Nanobody substitutions against a DUF1844 domain-containing protein

The target was a DUF1844 domain-containing protein from a Marinimicrobia bacterium.

Target sequence: MSEDKREKDKVLFISLVQSLAANCWIQLGKHINPVTGKLEKNLKEASFTIDLLDMLQAKTNGNLSPEEAAFLEKTISELKMNYVDEKMKEEKGQKKEGKEEGKEPSPAEENKKKEEKKRETRELNK

Starting nanobody, numbered sequentially along the chain: QVQLQESGGGLVQPGGSLRLSCAASGDFDSIRVIGWYRQAPGHQRELVAVKIVRGVTKYTESVKGRFTISRDNARKMVYLQMNSLKPEDTAVYYCNALAFLYSGGSYTYEDYWGQGTQVTVSS

Here is the predicted structure of the unmutated complex.
């Protein structure tokens, strides 16, 4: 690969990582969503974008310049740090305001309901 | 899909230590985020610790410096080491995993929960 092609590919790679990171910052609620004009958060989408970056790191392993590898690693680390921060904030907010009325139960809450219901059915059928 | 089972709870005196274990079975490699939650009687469930796979760990303020989350991929285990336990740490502790699911060309993320293990800190 010529030196000119390697340099062009490096710029494109860094630009791709920056674009994915920009999407993740929107999904983390850190940047305004340019389509809605609002600050919105979706942590499951943020987790998917981080997963894409982790996959990109794995598939490019051994094929990145030191600059590219360092930028990707730093980007992933920053996004992961902010994901856990936002996760902690989200749990606090839910406790304060009681938004549970419109919220679907978690799998653990659903598992408990299923087991309790099975016990009640068994007792009634005996 | 992923199944989780906690163990290691019990009765301990203030200042004591416990190590909670969470055995994961099923698609362990699909797990992306691991959490420990707790729920005390009369309180809502709270997130205690969260760990992104291959990454960052965060703790709620009340347990920083006392609790440590860790993961053993070979054994498919997640742990919560709890030191310097206080009566306010008394709760049922739940292991949680956010797992990546791919089916039919679609991606989703689903939460999985264990059944809980009781931790009681009392003299």
């Amino acid at each position: 690969m010529s030196e000119d092609k390697r340099e062009k590919d490096k710029v494109l790679f860094i630009s791709l990582v920056q674009s994915l990171a920009a999407n993740c910052w929107i999904q983390l609620g850190k940047h305004i969503n340019p389509v809605t004009g609002k600050l919105e958060k979706n942590l499951k989408e943020a987790s998917f974008t981080i997963d894409l970056l982790d996959m990109l790191q794995a598939k490019t392993n051994g094929n990145l310049s030191p600059e590219e590898a360092a930028f990707l690693e730093k980007t992933i680390s920053e996004l992961k740090m902010n994901y856990v921060d936002e996760k902690m904030k989200e749990e606090k907010g839910q406790k304060k305001e009681g938004k549970e009325e419109g919220k679907e139960p978690s799998p653990a809450e659903e598992n408990k309901k299923k087991e309790e219901k099975k016990r009640e059915t068994r007792e009634l059928n005996k | 899909q992923v199944q989780l089972q906690e163990s290691g709870g019990g009765l301990v005196q203030p200042g004591g230590s416990l190590r909670l274990s969470c055995a994961a079975s099923g698609d362990f490699d699909s797990i992306r985020v691991i959490g420990w939650y707790r729920q005390a009687p009369g309180h809502q469930r709270e997130l205690v610790a969260v760990k992104i796979v291959r990454g960052v760990t965060k703790y709620t303020e009340s347990v920083k410096g006392r609790f440590t989350i860790s993961r053993d991929n070979a054994r498919k285990m997640v742990y919560l080491q709890m030191n310097s336990l206080k009566p306010e740490d008394t709760a049922v502790y739940y292991c949680n995993a956010l797992a990546f699911l791919y089916s039919g060309g679609s991606y989703t993320y689903e939460d999985y929960w264990g059944q809980g293990t009781q931790v009681t800190v009392s003299s």

Every structure and every effect on binding described here came from computation, not from experiment.

When L to F at position 98, in the binder's CDR3, was modeled, the complex with the target was destabilized. The substitution exchanged a branched aliphatic side chain for a larger, flat ring. Neither version could be placed reliably on the target, so no contact could be blamed. The starting design remained the current lead.

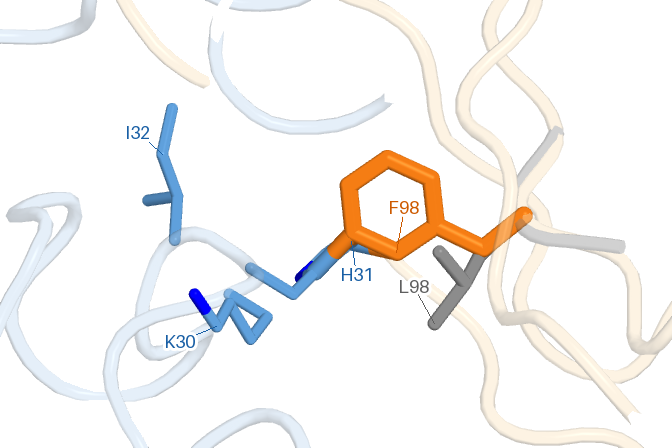
L to F at position 98 near target K30, H31 and I32, with the old binder laid onto the new pose, the old side chain gray, the new one orange and target residues blue. Each close-up shows one of several predicted models, with close polar atoms joined by dashes; the text goes by what most predictions agree on, which may be fewer bonds.

The binder bearing Y to H at position 109, also in CDR3, underperformed the current lead in the prediction. Histidine kept a ring but made it smaller and more polar. The binding mode was uncertain with either residue, leaving the loss unexplained, and tyrosine was kept.

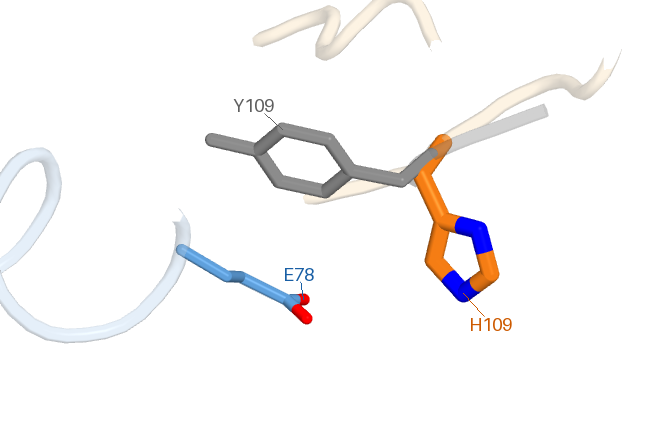
Y to H at position 109 near target E78, with the old binder laid onto the new pose.

V to L at position 33, in CDR1, rendered the modeled binder less sticky toward the target. Leucine added a carbon and moved the branch point away from the backbone. With no dependable arrangement of the two proteins, the effect could not be traced to a contact. Valine stayed.

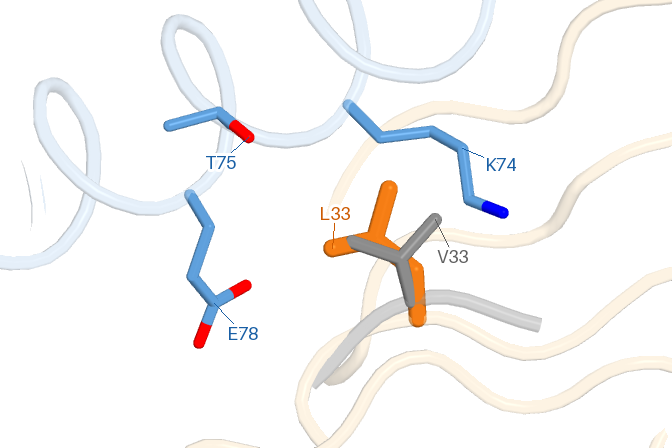
V to L at position 33 near target K74, T75 and E78, with the old binder laid onto the new pose.

Y to F at position 109 appeared to impair predicted binding. This step removed only the hydroxyl group, but the docking was too uncertain to show whether that group had a partner on the target. The substitution was dropped.

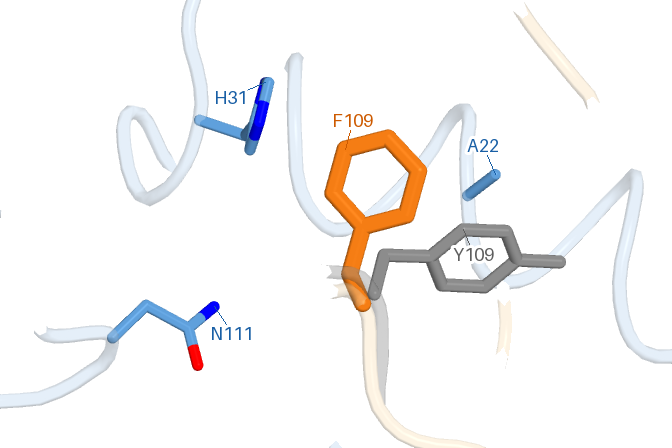
Y to F at position 109 near target A22, H31 and N111, with the old binder laid onto the new pose.

For V to I at position 50, in CDR2, computed binding was lower. Isoleucine preserved valine's branched, hydrophobic character while adding one carbon. The binder still had no well-defined position on the target, so the cause was unclear, and the starting design remained the current lead.

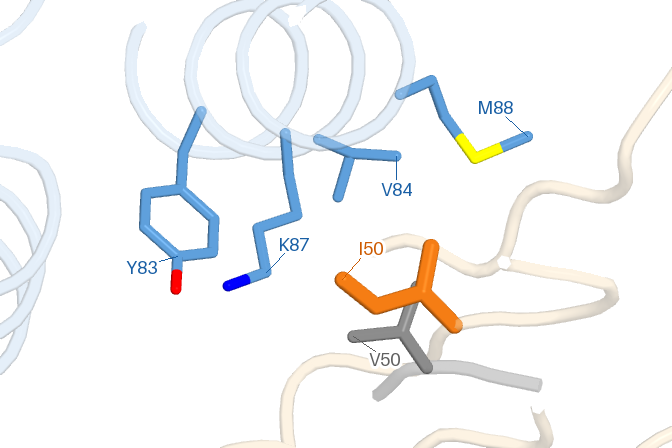
V to I at position 50, with target Y83, V84, K87 and M88.

When V to R at position 53, in CDR2, was modeled, the complex was stabilized. The binder, which had lacked a reliable placement with valine, now had a defined one. Its R53 formed a salt bridge with target D51 and a backbone hydrogen bond to target K80. A long, positively charged side chain can reach an exposed carboxylate as valine cannot, and this pairing plausibly helped settle the binder against the target's helices. The variant became the current lead.

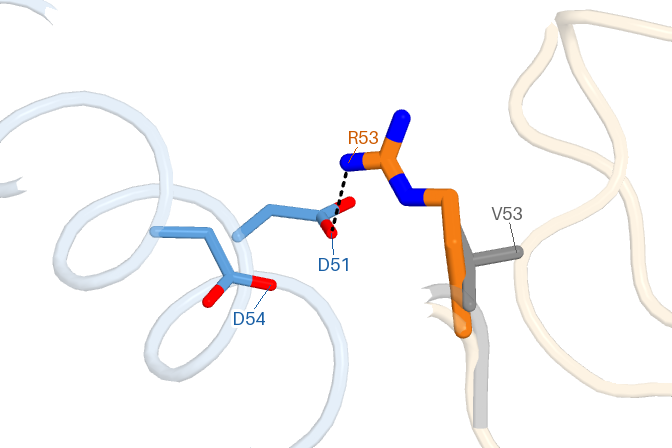
V to R at position 53, with target D51 and D54.

The binder bearing T to A at position 57, in CDR2, outperformed the current lead by a large predicted margin. Neither threonine nor alanine made a persistent contact with the target. The binder shifted as a whole, however, and its V50 lost contact with target M88. The contacts did not explain the gain, although removing threonine's branched, polar side chain may have let the loop sit more favorably. A57 was carried forward alongside R53.

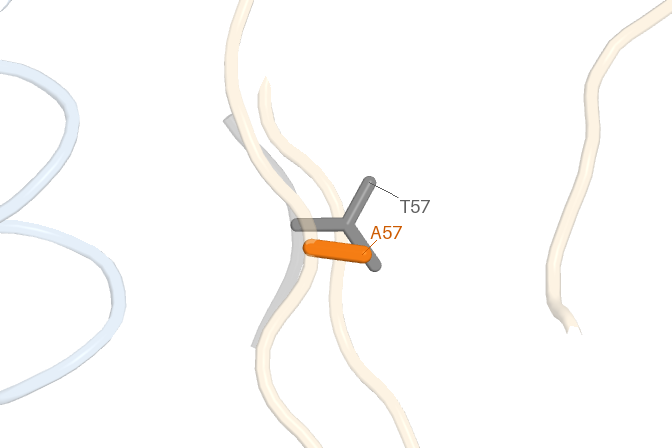
T to A at position 57, with no target residue close enough to be drawn.

V to P at position 56, the neighboring CDR2 residue, made the binder stickier toward the target in the model. Valine had rested against target M81, whereas proline lay against both M81 and K80, and the binder shifted again. Proline offers a compact nonpolar ring suited to methionine and to the aliphatic stem of lysine, and it also restricts the backbone. Either property could have contributed. The design with R53, A57 and P56 became the current lead.

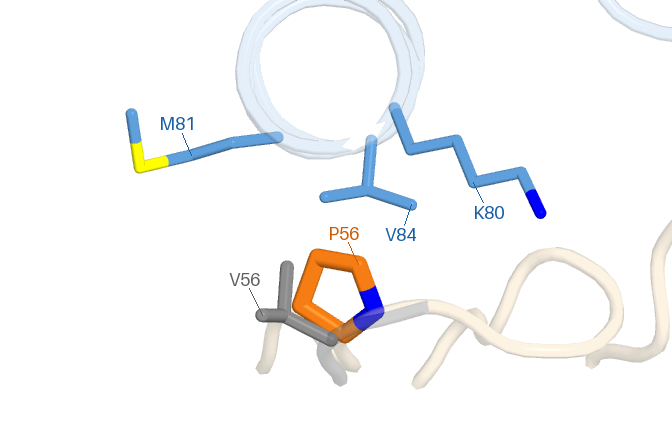
V to P at position 56, with target K80, M81 and V84.

I to T at position 34, in CDR1, appeared to have no effect on predicted binding. Neither residue engaged the target consistently, which probably explained why a smaller, more polar side chain made so little difference. The current lead was unchanged.

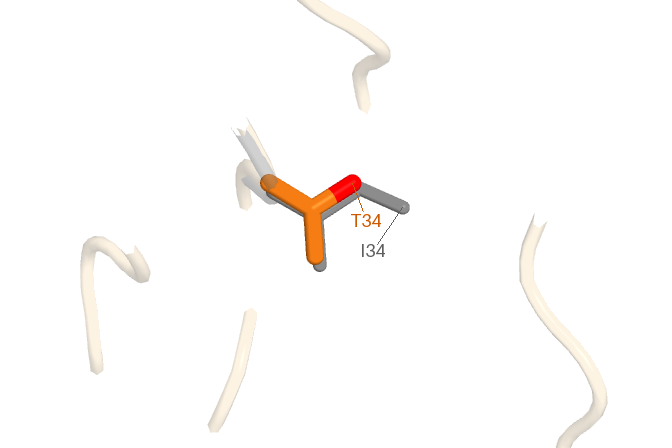
I to T at position 34, with no target residue close enough to be drawn.

For R to N at position 32, in CDR1, computed binding was steady. Arginine had lain against target D51 and formed a salt bridge with it, while the shorter, neutral asparagine made a hydrogen bond to the backbone of target S47. Elsewhere, binder R53 lost its own bridge to D51, and binder Y109 lost its backbone hydrogen bond to target K44 and its contact with S47. The contacts did not account for so small an effect, which suggested that the D51 bridges were not indispensable in this lead. R32 was retained.

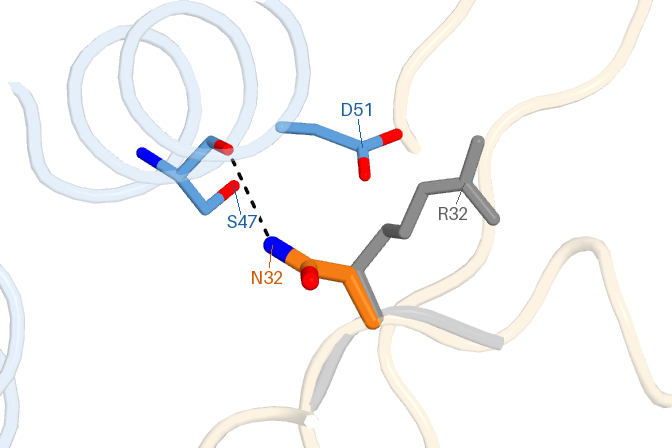
R to N at position 32, with target S47 and D51.

When Y to N at position 109 was modeled, the stability of the complex was essentially unaffected. In the current lead, this tyrosine lay across target K44, S47 and F48, with a backbone hydrogen bond to K44 and another hydrogen bond to D51. Asparagine made only a hydrogen bond to the K44 backbone. Binder Y107 also left target F48, while binder Q44 gained contact with target K95. The ring apparently contributed less than its many contacts implied, but asparagine offered no advantage and was not adopted.

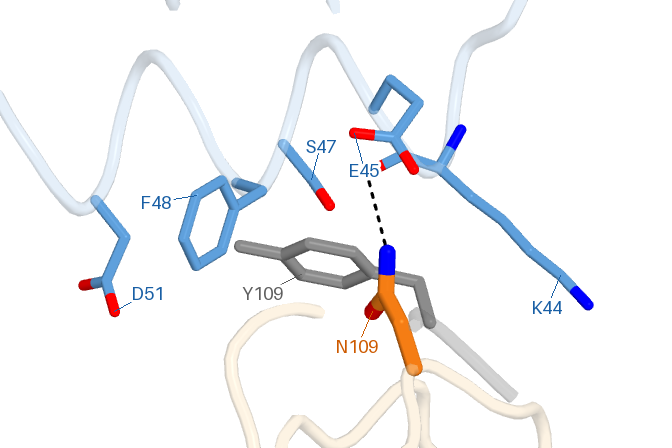
Y to N at position 109, with target K44, E45, S47, F48 and D51.

The binder bearing Y to K at position 109 was predicted to perform like the current lead. Lysine gave up tyrosine's hydrogen bonds but lay along target K44, E45 and F48, forming a salt bridge with E45. Binder F100 gained contacts with target S47 and D51, both formerly partners of the tyrosine, and binder W113 lost a hydrogen bond to target E110. The gains and losses may have roughly canceled, and tyrosine stayed.

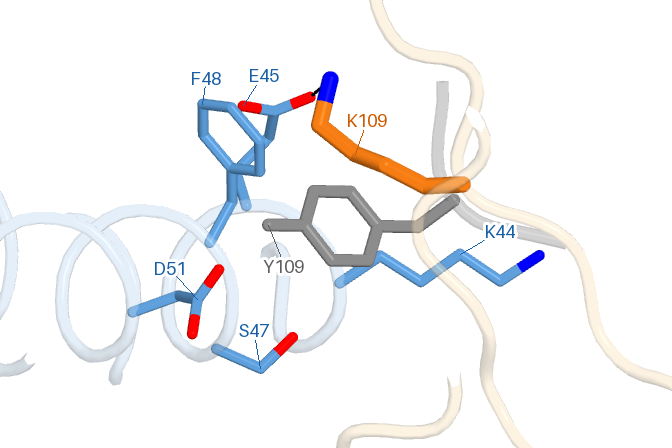
Y to K at position 109, with target K44, E45, S47, F48 and D51.

L to Q at position 101, in CDR3, left the modeled binder no more or less sticky toward the target. Leucine had no lasting contact there, and glutamine's amide found none either. The position seemed to contribute little to recognition, and the substitution was set aside.

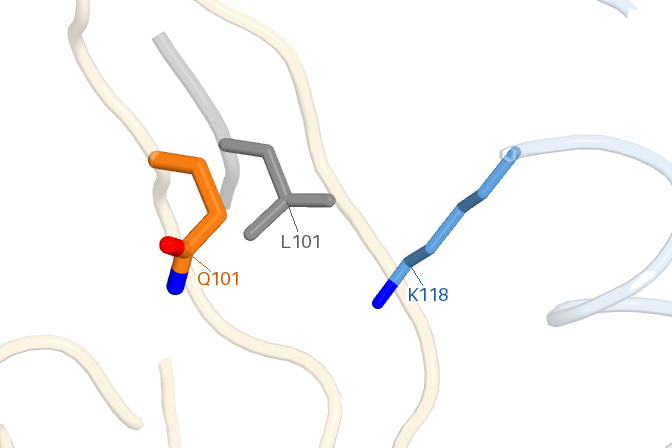
L to Q at position 101, with target K118.

Y to T at position 109 appeared to leave predicted binding unchanged. Of the tyrosine's partners, the short threonine touched only target K44, and binder F100 again picked up target S47 and D51. Asparagine, lysine and threonine had thus all been tolerated, perhaps because other contacts could rearrange to compensate. The earlier losses with histidine and phenylalanine arose in a binder without a settled placement and were not directly comparable. Y109 remained in the current lead.

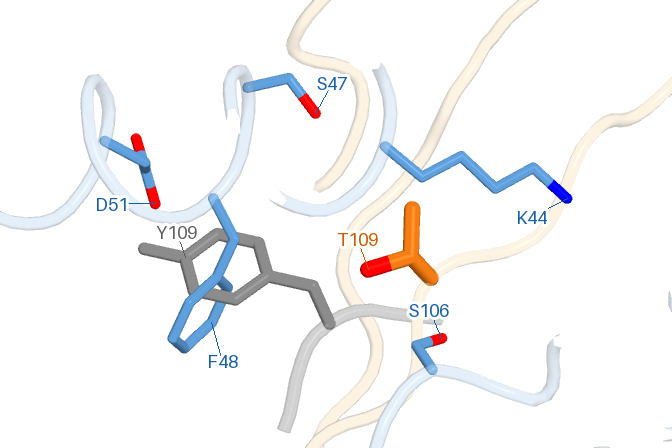
Y to T at position 109, with target K44, S47, F48, D51 and S106.

For Y to L at position 112, in CDR3, expected binding held level. Tyrosine had only grazed target N111 and K114, and leucine made no regular contact. Three polar links also disappeared: the salt bridge from binder R45 to target E104, the backbone hydrogen bond from binder D111 to target K114, and the hydrogen bond from binder W113 to target E110. Exposed links compete with water, which may be why their loss cost so little. Leucine was not carried forward.

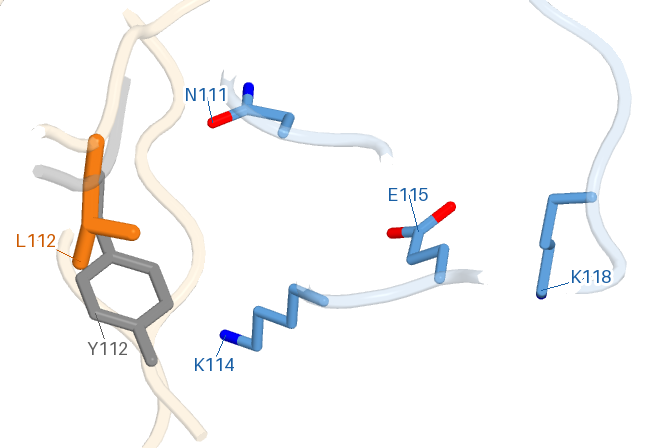
Y to L at position 112, with target N111, K114, E115 and K118.

When Y to F at position 59, in CDR2, was modeled, the complex was about as stable as before. Both rings merely brushed target M88, so the hydroxyl seemed to have no important role. A new hydrogen bond between binder Q1 and target E115 brought no evident benefit, and the current lead stood.

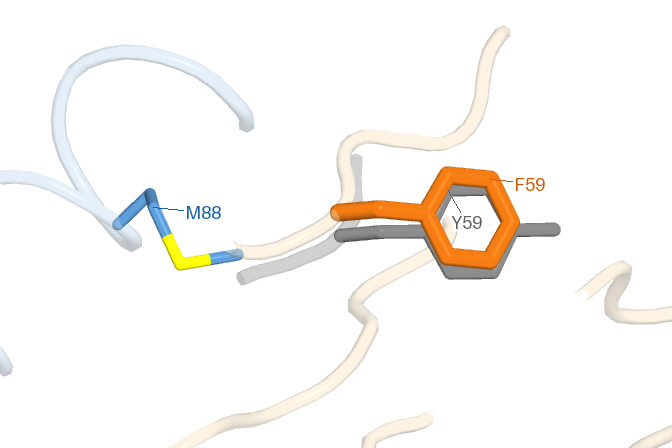
Y to F at position 59, with target M88.

The binder bearing L to F at position 98, now in the background of R53, P56 and A57, fell short of the current lead in the prediction. Both side chains rested against target K44. With phenylalanine, however, binder R45 lost its salt bridge to target E104, and binder Y109 and W113 lost their backbone hydrogen bonds to target K44 and N111, respectively. The bulkier ring may have disturbed CDR3 and the adjacent framework, an interpretation compatible with its poor showing in the starting design. Because the first two links had been lost harmlessly in other steps, they were unlikely to be the whole cause. Leucine was kept.

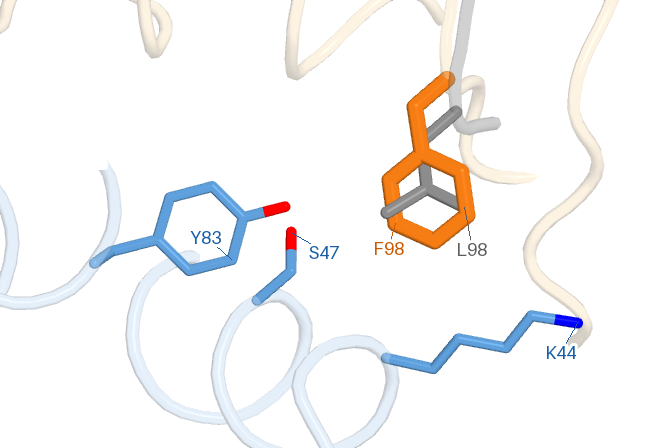
L to F at position 98, with target K44, S47 and Y83.

V to L at position 33, in this same background, rendered the binder neither more nor less sticky in the model. Valine touched target Y83, and the longer leucine reached K87 as well. Binder Y109 gained a hydrogen bond to the backbone of target F48, but binder E46 lost its salt bridge to target K95 and binder V50 lost contact with K87. The extra reach seemed to redistribute contacts without a net gain. Leucine had helped in neither background, and valine was retained.

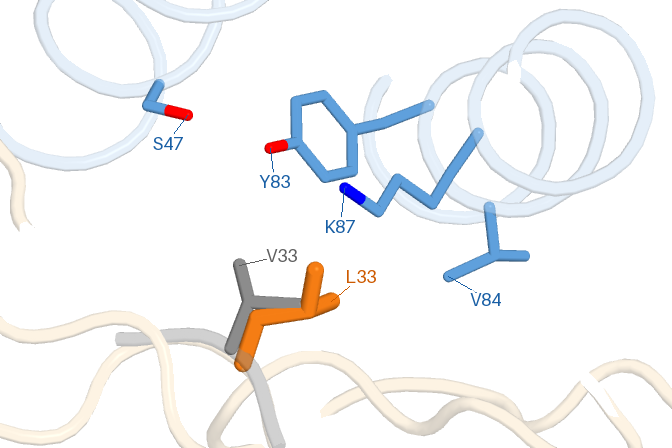
V to L at position 33, with target S47, Y83, V84 and K87.

The best design overall carried three CDR2 substitutions: V to R at position 53, V to P at position 56 and T to A at position 57. Its predicted binding was far better than that of the starting design, and its interface was modeled with confidence.

Final nanobody: QVQLQESGGGLVQPGGSLRLSCAASGDFDSIRVIGWYRQAPGHQRELVAVKIRRGPAKYTESVKGRFTISRDNARKMVYLQMNSLKPEDTAVYYCNALAFLYSGGSYTYEDYWGQGTQVTVSS

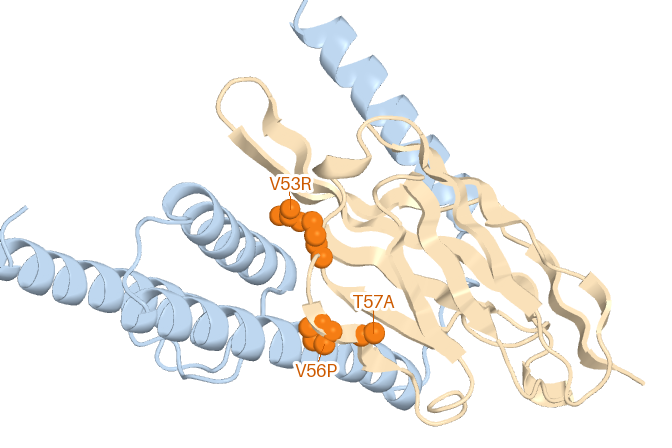
The whole final complex, with the target pale blue, the binder pale orange and the side chains that differ from the start shown as orange spheres.

The predictions favored a binder whose CDR2 fitted closely against the target helix spanning K80 to M88, with arginine at position 53 facing target D51, proline at 56 against target K80 and M81, and a small alanine at 57, whose benefit appeared indirect. Nonpolar binder residues V33, L47, V50 and I52 together covered target I50, Y83, V84, M88 and the adjoining lysines. Complementary charges surrounded them, pairing binder R32 with target D51, K58 with D85, E46 with K95, and R45 with E104 and E110, although several of these bridges could be lost without a predicted penalty. In the framework, binder Y37 hydrogen-bonded to target E91, while Y94 and W113 lay against target P107.

Beside target K44, the predictions favored leucine at binder position 98, and phenylalanine there was the clearest substitution to avoid. Isoleucine at 50 and histidine or phenylalanine at 109 were disfavored too, but were tested only before the binding mode had settled. Once it had, positions 32, 33, 34, 59, 101, 109 and 112 tolerated the replacements tried without improving. All the predicted gains came from the charge and shape of CDR2.